Designing a Minibinder Against a DUF6894 Domain

The target was a DUF6894 domain-containing protein from Aureimonas.

Target sequence: MMRFFFDIRDKETLIRDPDGSEFPNLRTACQDATLAARELMAEALLRGKPLGGRAFEIRDANGTLLCTLPFNEAIPIG

Starting binder sequence: PSPEELIRRMEELLAIIKRLGAEPDGDSRELGNAILEMTEVISELQKMKLSPEQRRRIGELTRQAVEVIYELNRRERENQ

In silico complex, binder last:
């Protein structure tokens, strides 16, 4: 199990994930990010709150950027 | 744009969302773009004076779009 941090990028602003979540590998972490992005989009629909061009930036515990997933490109890793 | 024009756009976006959500190999980028545009249309409608019938229609369209998203996530969780 490795710990991944799901930061949210909005232009120049980066909202850091303070806790992270544990997954066996990067592929599994990116799959979860896809589901999370879709859940955020459902909430945005219900509230009428646009998400703009936000993206997940997935990092390891050292702060290394491993993956970027724009919300409009919640692409399954396959 | 008038409230009715925006509601018609919601109807168009919902049709796209339903079609792409039903496709086993659908393009998630196209689906994501349609959902994000619908959030923007709803945000604009919230700034307008709306009749009770218009509010009911917007709620119905929103619920259907959200259900597509929940169904996609349900299917992916079942495959984990």
């Amino acid at each position: 199990m490795m710990r991944f941090f799901f930061d949210i990028r909005d232009k120049e602003t980066l909202i850091r994930d303070p806790d992270g979540s544990e997954f066996p590998n990067l592929r599994t972490a990116c799959q979860d990010a896809t589901l999370a992005a879709r859940e955020l989009m459902a909430e945005a629909l219900l509230r009428g709150k646009p998400l703009g061009g936000r993206a997940f930036e997935i990092r390891d515990a050292n702060g290394t950027l491993l993956c970027t997933l724009p919300f409009n490109e919640a692409i399954p890793i396959g | 744009p008038s409230p009715e024009e925006l509601i018609r756009r919601m109807e168009e976006l919902l049709a796209i969302i339903k079609r792409l959500g039903a496709e086993p190999d659908g393009d998630s980028r196209e689906l994501g773009n349609a959902i994000l545009e619908m959030t923007e249309v709803i945000s604009e409608l919230q700034k307008m004076k709306l009749s009770p019938e218009q509010r009911r229609r917007i709620g119905e369209l929103t619920r259907q779009a959200v259900e597509v998203i929940y169904e996609l996530n349900r299917r992916e969780r079942e495959n984990q």

Every structure and outcome described here came from a model's prediction, and none from an experiment.

The first variant combined G32L, T39A and E40Y in the binder's second helix. Gly32 had grazed target Met41 and Asn72, Thr39 had packed against target Ala44 and Leu45, and Glu40 had rested on target Pro50. The variant was predicted to engage the target far less strongly than the starting design, which remained the baseline. Leu32 packed on target Met41, but Ala39 made only glancing contacts and Tyr40 found no steady partner. Binder Ser43 also left target Pro50, and binder Asn33 lost its hydrogen bond to target Asn72. Looser packing along the helix may have outweighed the leucine's contribution.

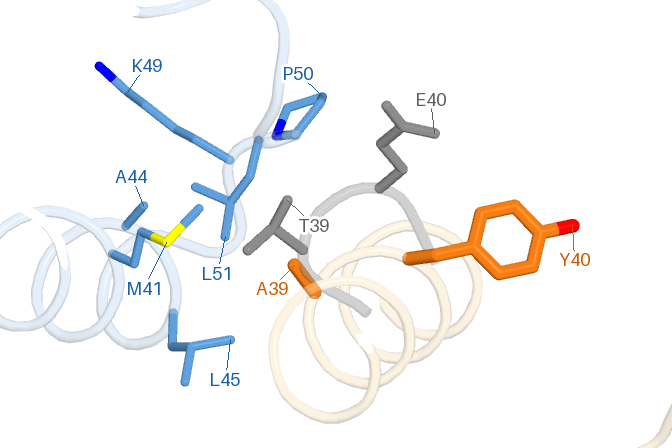
Binder replacements T39A and E40Y near target Ala44, Leu45 and Pro50, with old side chains in gray, new ones in orange and target residues in blue. In every panel, a dashed line is a polar contact in that particular model; the text follows the consensus of the predictions, so the two can differ.

The next variant carried S28T, Q46N, Y70L and E76R. Ser28 had touched target Ile75, Gln46 had hydrogen-bonded to the backbone of target Arg47, and Tyr70 had packed on target Ala42. Glu76 had lain against target Leu35 and formed a salt bridge with target Arg38. Predicted binding worsened. Thr28 packed on target Arg38 instead, while Asn46 and Leu70 scarcely reached the target. Arg76 kept the leucine contact but lost the salt bridge. A shortened hydrogen-bonding side chain and a positive charge near the target's arginine were both plausible costs.

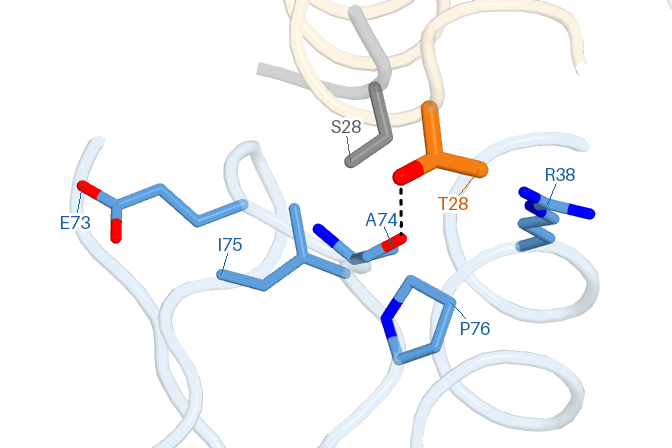
Binder replacement S28T with target Arg38, Glu73, Ile75 and Pro76.

M38E, Q46W, I69Y and Q80H were then made together. Met38 had packed on target Leu45, Gln46 had bonded to the target's Arg47 backbone, Ile69 had sat against target Arg38, Met41 and Ala42, and Gln80 had brushed target Leu35. This binder was expected to stick far worse than the baseline. Tyr69 reached further across the target and hydrogen-bonded to its Arg38 backbone, but Trp46 lost the glutamine's bond and Glu38 placed a charge against target Leu45. Binder Ile42 and Thr62 left that leucine, and binder Val66 left target Ala42. The bulky tyrosine may have gained its contacts at its neighbors' expense.

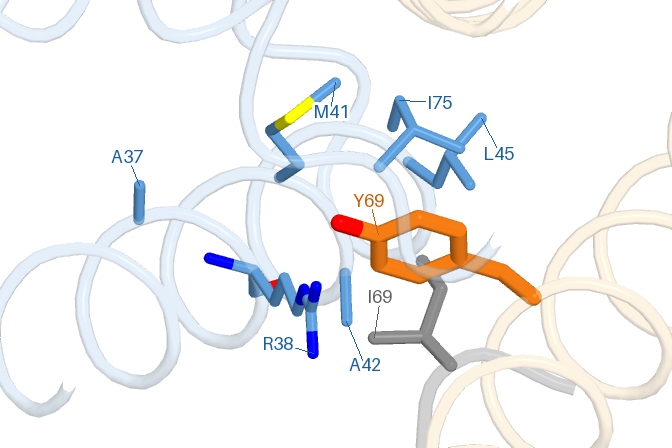
Binder replacement I69Y among target Arg38, Met41, Ala42, Leu45 and Ile75.

Another variant combined M38K, I42N, E76D and Q80L. Met38 and Ile42 had both packed on target Leu45, with Ile42 also meeting target Gly48. Glu76 had paired with target Arg38, and Gln80 had lightly touched target Leu35. The binder's modelled hold was much weaker than the baseline's. Asp76 preserved the salt bridge and Leu80 reached target Gln31, but Asn42 lost target Leu45, and the binder's contacts with target Met41, Pro50 and Arg47 thinned. Putting charged and polar side chains around the hydrophobic Leu45 of the target was a likely cause.

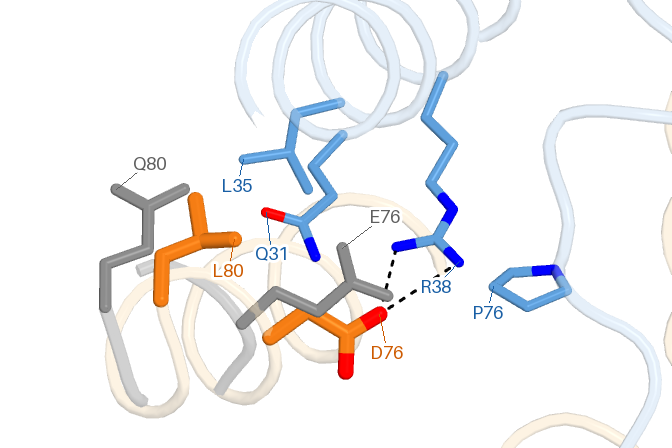
Binder replacements E76D and Q80L with target Gln31, Leu35 and Arg38.

S28A, L31S and T39V followed, all in the second helix. Ser28 had packed on target Ile75, Leu31 had lacked a steady contact, and Thr39 had met target Ala44 and Leu45. The variant was predicted to engage the target more strongly, and it became the baseline. Val39 kept the threonine's contacts and added target Gly48, Lys49 and Pro50. Ala28 lay against target Pro76 and Ile77, while Ser31 and binder Ile35 met target Ile75. Valine has the shape of threonine with a methyl in place of the hydroxyl, which probably suited this nonpolar site. The smaller residues at 28 and 31 may also have let the target's tail approach, so the credit could not be divided.

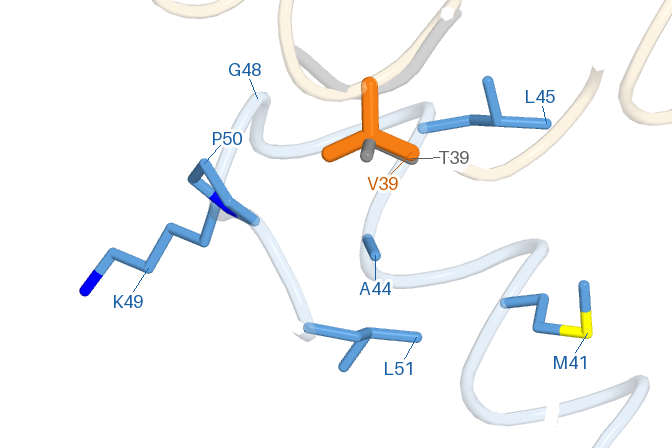
Binder replacement T39V with target Ala44, Leu45, Gly48, Lys49 and Pro50.

I69E was tested alone. Ile69, in the third helix, had packed on target Arg38, Met41 and Ala42. The computed verdict was a large loss of binding, and no reliable pose emerged. A nearby arginine might seem to invite a glutamate, but the result suggested that this site needed nonpolar packing. Burying a carboxylate against methionine and alanine would cost it favorable interactions with water.

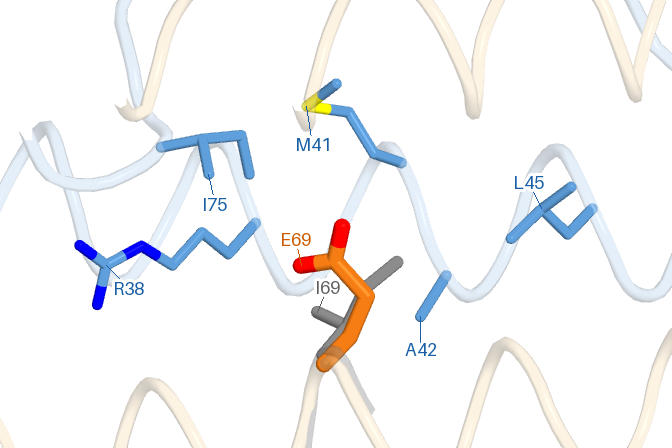
Binder replacement I69E, laid onto the baseline's pose, with target Arg38, Met41 and Ala42.

The next replacements were I35V, V39I, E40D and N73K. Ile35 had packed on target Met41, Leu45 and Ile75, Val39 on the target's Ala44 to Pro50 region, and Glu40 on target Pro50. Asn73 had hydrogen-bonded to target Arg38 and the backbone of target Leu35. This binder was predicted to stick worse than the baseline. Val35 no longer reached target Ile75, Ile39 traded the target's Gly48 to Pro50 stretch for Met41 and Leu51, and Asp40 lost steady contact. Lys73 exchanged its hydrogen bonds for a salt bridge with target Glu39. Even conservative changes in length appeared to disturb the fit, although the lysine could equally have been responsible.

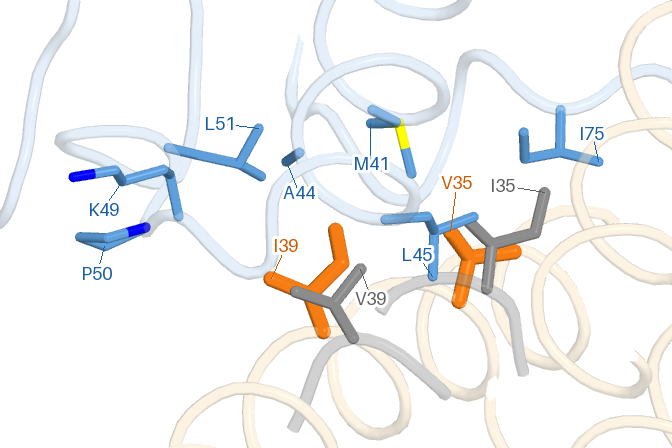
Binder replacements V39I and I35V with target Met41, Leu45, Pro50, Leu51 and Ile75.

V39Y, I42A and N73K came next. Val39 and Ile42 had shared target Leu45 and Gly48, while Asn73 had bonded to target Leu35 and Arg38. The predicted hold was far weaker, and the binder could not be placed with confidence. With no trustworthy contacts to inspect, one could only suspect that tyrosine crowded the valine's site, alanine left a gap, or lysine removed useful hydrogen bonds.

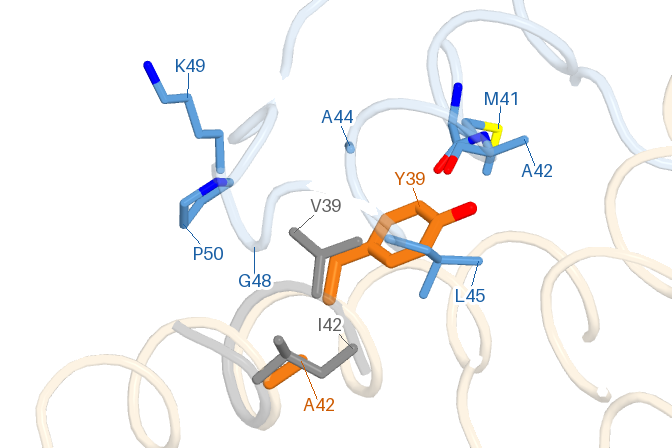
Binder replacements V39Y and I42A, laid onto the baseline's pose, with target Leu45, Gly48 and Pro50.

A further variant carried M38F, E40L and Y70H, at positions that had packed on target Leu45, Pro50 and Ala42, respectively. It was computed to engage the target much less strongly than the baseline. Phe38 and Leu40 kept their partners, while His70 only skimmed target Ala42. Elsewhere, binder Leu36, Val39 and Thr62 lost target Leu51, Gly48 and Leu46, respectively. The rigid phenylalanine may have shifted the packing, but the contacts did not clearly explain so large a loss.

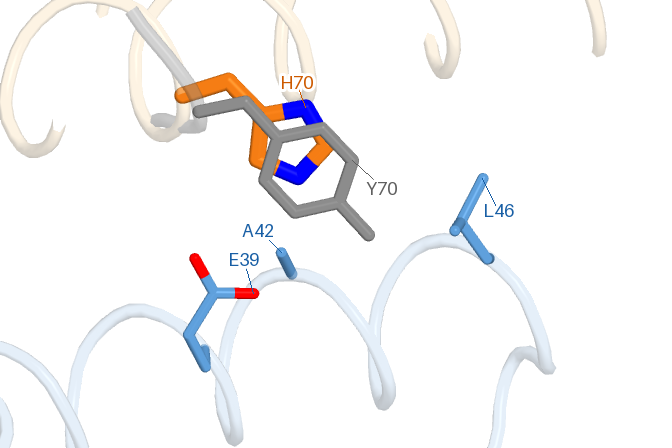
Binder replacement Y70H with target Glu39, Ala42 and Leu46.

G26T, E40Q, E76K and R77A were combined next. Gly26, in a loop, had no steady partner, and Glu40 had rested on target Pro50. Glu76 and Arg77 had both packed on target Leu35, forming salt bridges with target Arg38 and Glu39, respectively. Predicted binding worsened sharply, leaving no dependable pose. Neither of those salt bridges could survive the replacements, and Lys76 would have faced a like charge, which together offered a plausible explanation.

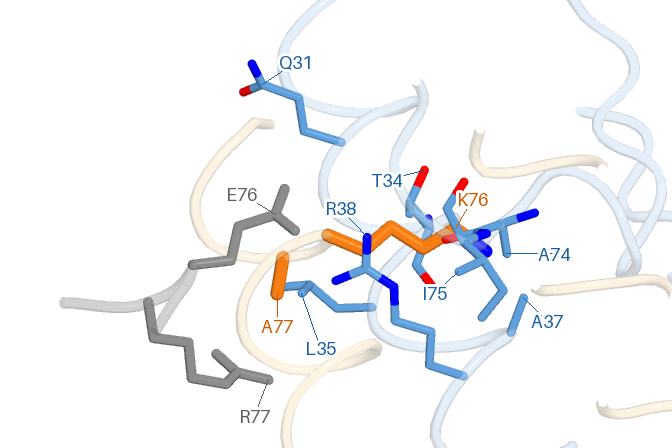
Binder replacements E76K and R77A, laid onto the baseline's pose, with target Gln31, Leu35 and Arg38.

The single replacement A65L enlarged a third-helix residue that had only grazed target Leu45. The binder was expected to stick about as well as the baseline, and the change was not kept. Leu65 did pack on target Leu45, but the pose shifted. Binder Arg29 and Asn33 gained contacts with the target's tail, while binder Ile35 left target Met41 and Leu45, and Asn33 lost its bond to target Asn72. The added bulk seemed to exchange one set of contacts for another.

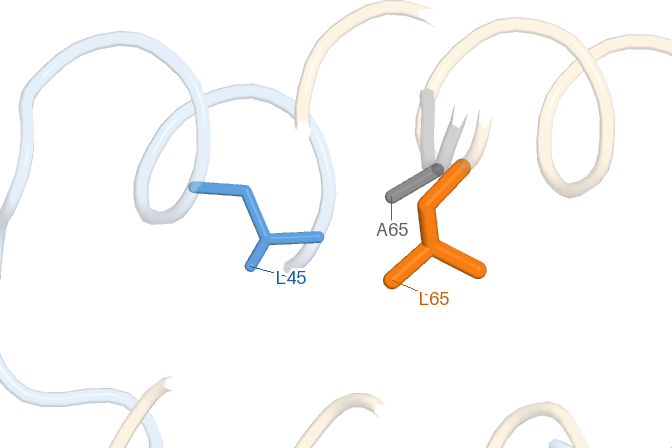
Binder replacement A65L beside target Leu45.

L20E, I42V and V66K were then introduced. Leu20, in the first helix, had touched target Ile75, Ile42 had packed on target Leu45 and Gly48, and Val66 had met target Ala42, Leu45 and Leu46. The modelled hold was far weaker than the baseline's. Lys66 formed a salt bridge with target Glu43 but lost target Leu45, Val42 hardly reached that leucine, and Glu20 had no steady contact. Binder Ile35 also left target Leu45 and Ile75. The new ion pair apparently could not compensate for the lost hydrophobic packing.

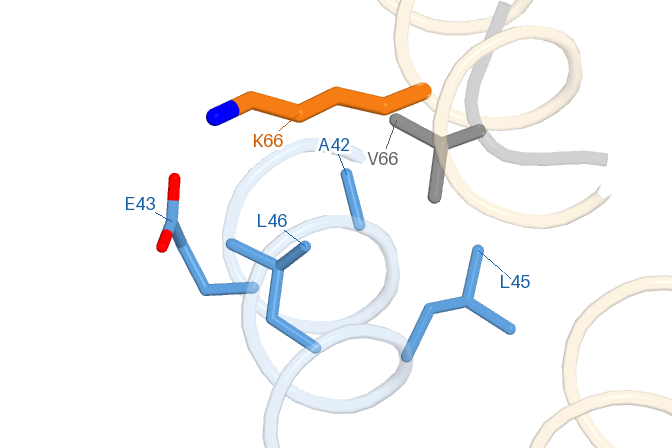
Binder replacement V66K with target Ala42, Glu43, Leu45 and Leu46.

E76Q was examined alone. Glu76 had packed on target Leu35 and formed a salt bridge with target Arg38. The variant was predicted to engage the target more strongly, and it became the baseline. Gln76 kept the leucine contact, hydrogen-bonded to target Arg38 and the backbone of target Gln31, and reached target Ile77. An amide can both donate and accept hydrogen bonds, and it is less costly to bury than a carboxylate. These properties probably mattered more here than the charge did.

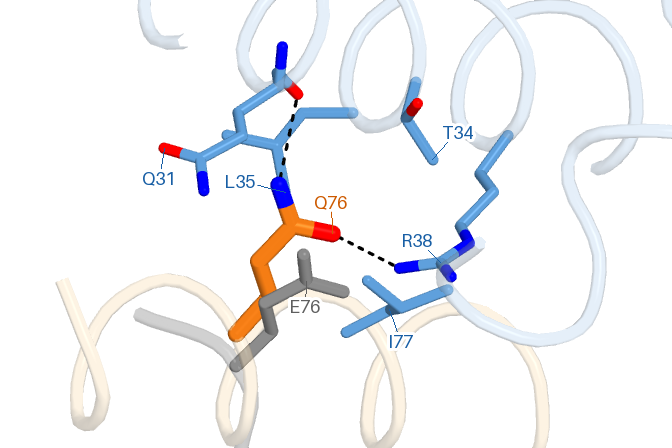
Binder replacement E76Q with target Gln31, Leu35, Arg38 and Ile77.

The next variant combined S43M, A65I and Q76L. Ser43 had packed on target Pro50, Ala65 had brushed target Leu45, and Gln76 had bonded to target Gln31 and Arg38. The computed verdict was much poorer binding. Met43 spread over target Gly48, Lys49 and Pro50, and Ile65 packed on target Leu45, but Leu76 kept only target Leu35. Binder Ser31, Ile35 and Val39 each lost a contact. Extra hydrophobic bulk probably failed to make up for the missing hydrogen bonds and disturbed packing.

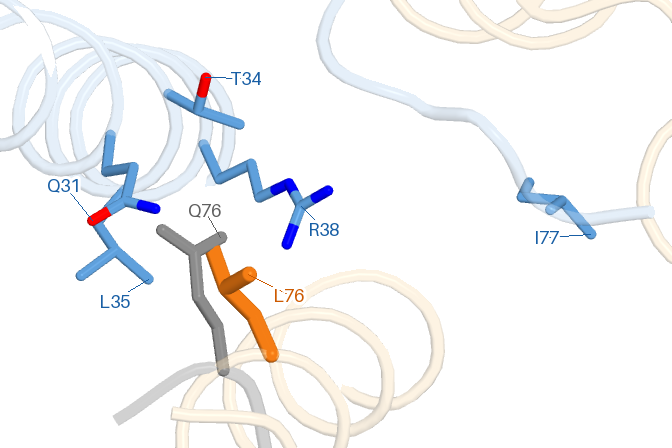
Binder replacement Q76L with target Gln31, Leu35, Arg38 and Ile77.

R8A, S51T and R55K altered the first helix, a loop and the third helix, at positions without steady target contacts. This binder was predicted to stick about as well as the baseline, which was retained. The new residues also stayed clear of the target, consistent with their lying outside the interface.

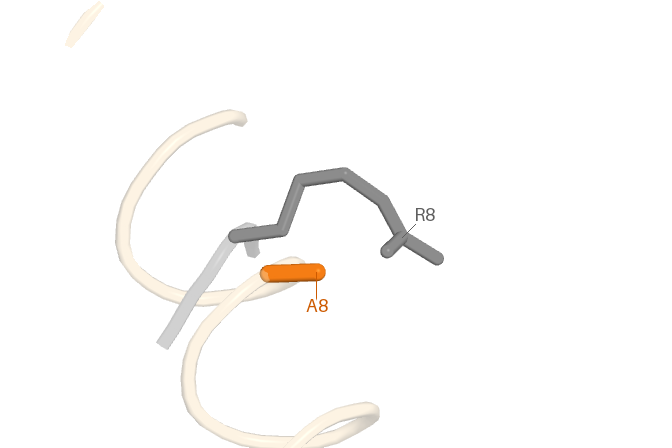
Binder replacement R8A, with no target residue close enough to be drawn.

Y70E replaced a tyrosine that had packed on target Ala42. The predicted hold was essentially unchanged, and the baseline stood. Glu70 made no steady contact, so the tyrosine's packing appeared dispensable. This also suggested that position 70 had contributed little to the losses in the variants containing Y70L and Y70H.

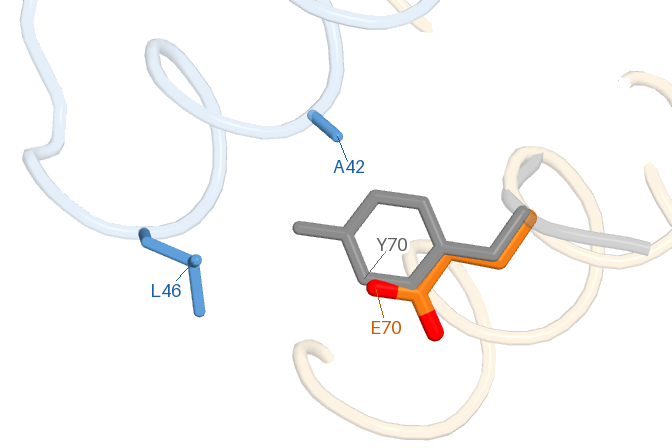
Binder replacement Y70E with target Ala42 and Leu46.

E4A, L20G, G26A and V41I were made together. In the current baseline, Glu4, Leu20 and Val41 had no steady target contact, and Gly26 only brushed target Pro76. The variant was predicted to engage the target more strongly and was adopted as the baseline. Ala26 packed on target Ile77, Gly20 lay lightly against target Pro76 and Ile77, and Ala4 and Ile41 remained out of contact. Removing the leucine may have made room for the target's tail while the alanine gave it a surface to rest on, although no replacement was isolated.

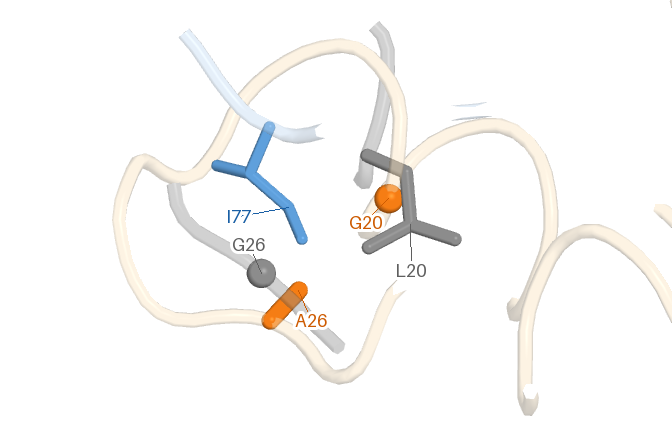
Binder replacements G26A and L20G beside target Ile77.

A28M lengthened a residue that had made only glancing contacts with target Asn72, Glu73 and Ile75 through Ile77. Predicted binding held steady, and the replacement was not kept. Met28 packed on target Glu73 and Pro76, but these contacts at the edge of the interface apparently added little.

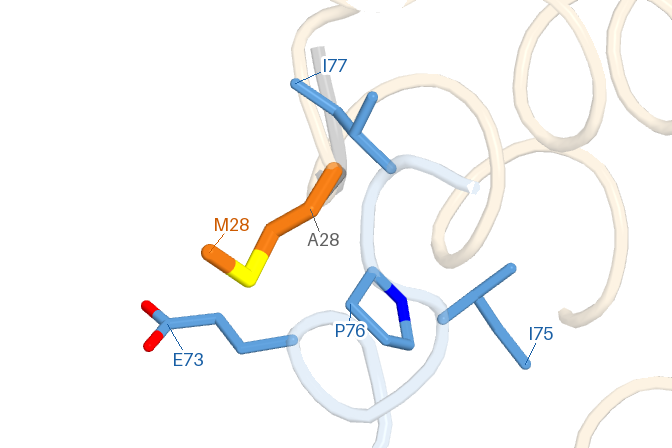
Binder replacement A28M with target Glu73, Ile75, Pro76 and Ile77.

The best design overall therefore carried E4A, L20G, G26A, S28A, L31S, T39V, V41I and E76Q. It was predicted to bind far better than the starting design, with a confidently modelled interface.

Final binder sequence: PSPAELIRRMEELLAIIKRGGAEPDADARESGNAILEMVEIISELQKMKLSPEQRRRIGELTRQAVEVIYELNRRQRENQ

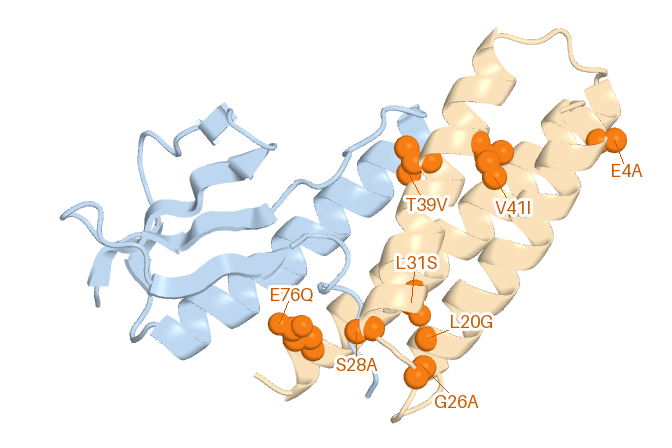
The final complex, with the target in pale blue, the binder in pale orange and the side chains that differ from the start as orange spheres.

The predictions favored a closely fitted hydrophobic surface around target Met41, Ala42, Leu45 and Leu46, supplied by binder Ile35, Leu36, Met38, Val39, Ile42, Thr62, Val66 and Ile69. Position 69 gave the clearest evidence against burying a charge there. Valine was preferred at position 39, facing the target's Gly48 to Pro50 loop, although every alternative had been tested alongside other replacements.

Around target Gln31, Leu35 and Arg38, the predictions favored neutral amides, with Gln76 directly supported and Asn73 retained. Binder Arg77 paired with target Glu39, and binder Asn33 and Gln46 supplied hydrogen bonds to target Asn72 and Arg47. Small residues at binder positions 20, 26, 28 and 31 accompanied the predicted gains near the target's Ile75 to Ile77 tail, although position 28 also tolerated methionine and position 70 proved forgiving. The predictions argued against charges in the hydrophobic patch, positive residues at 73 or 76, and bulky replacements that gained contacts by displacing existing ones.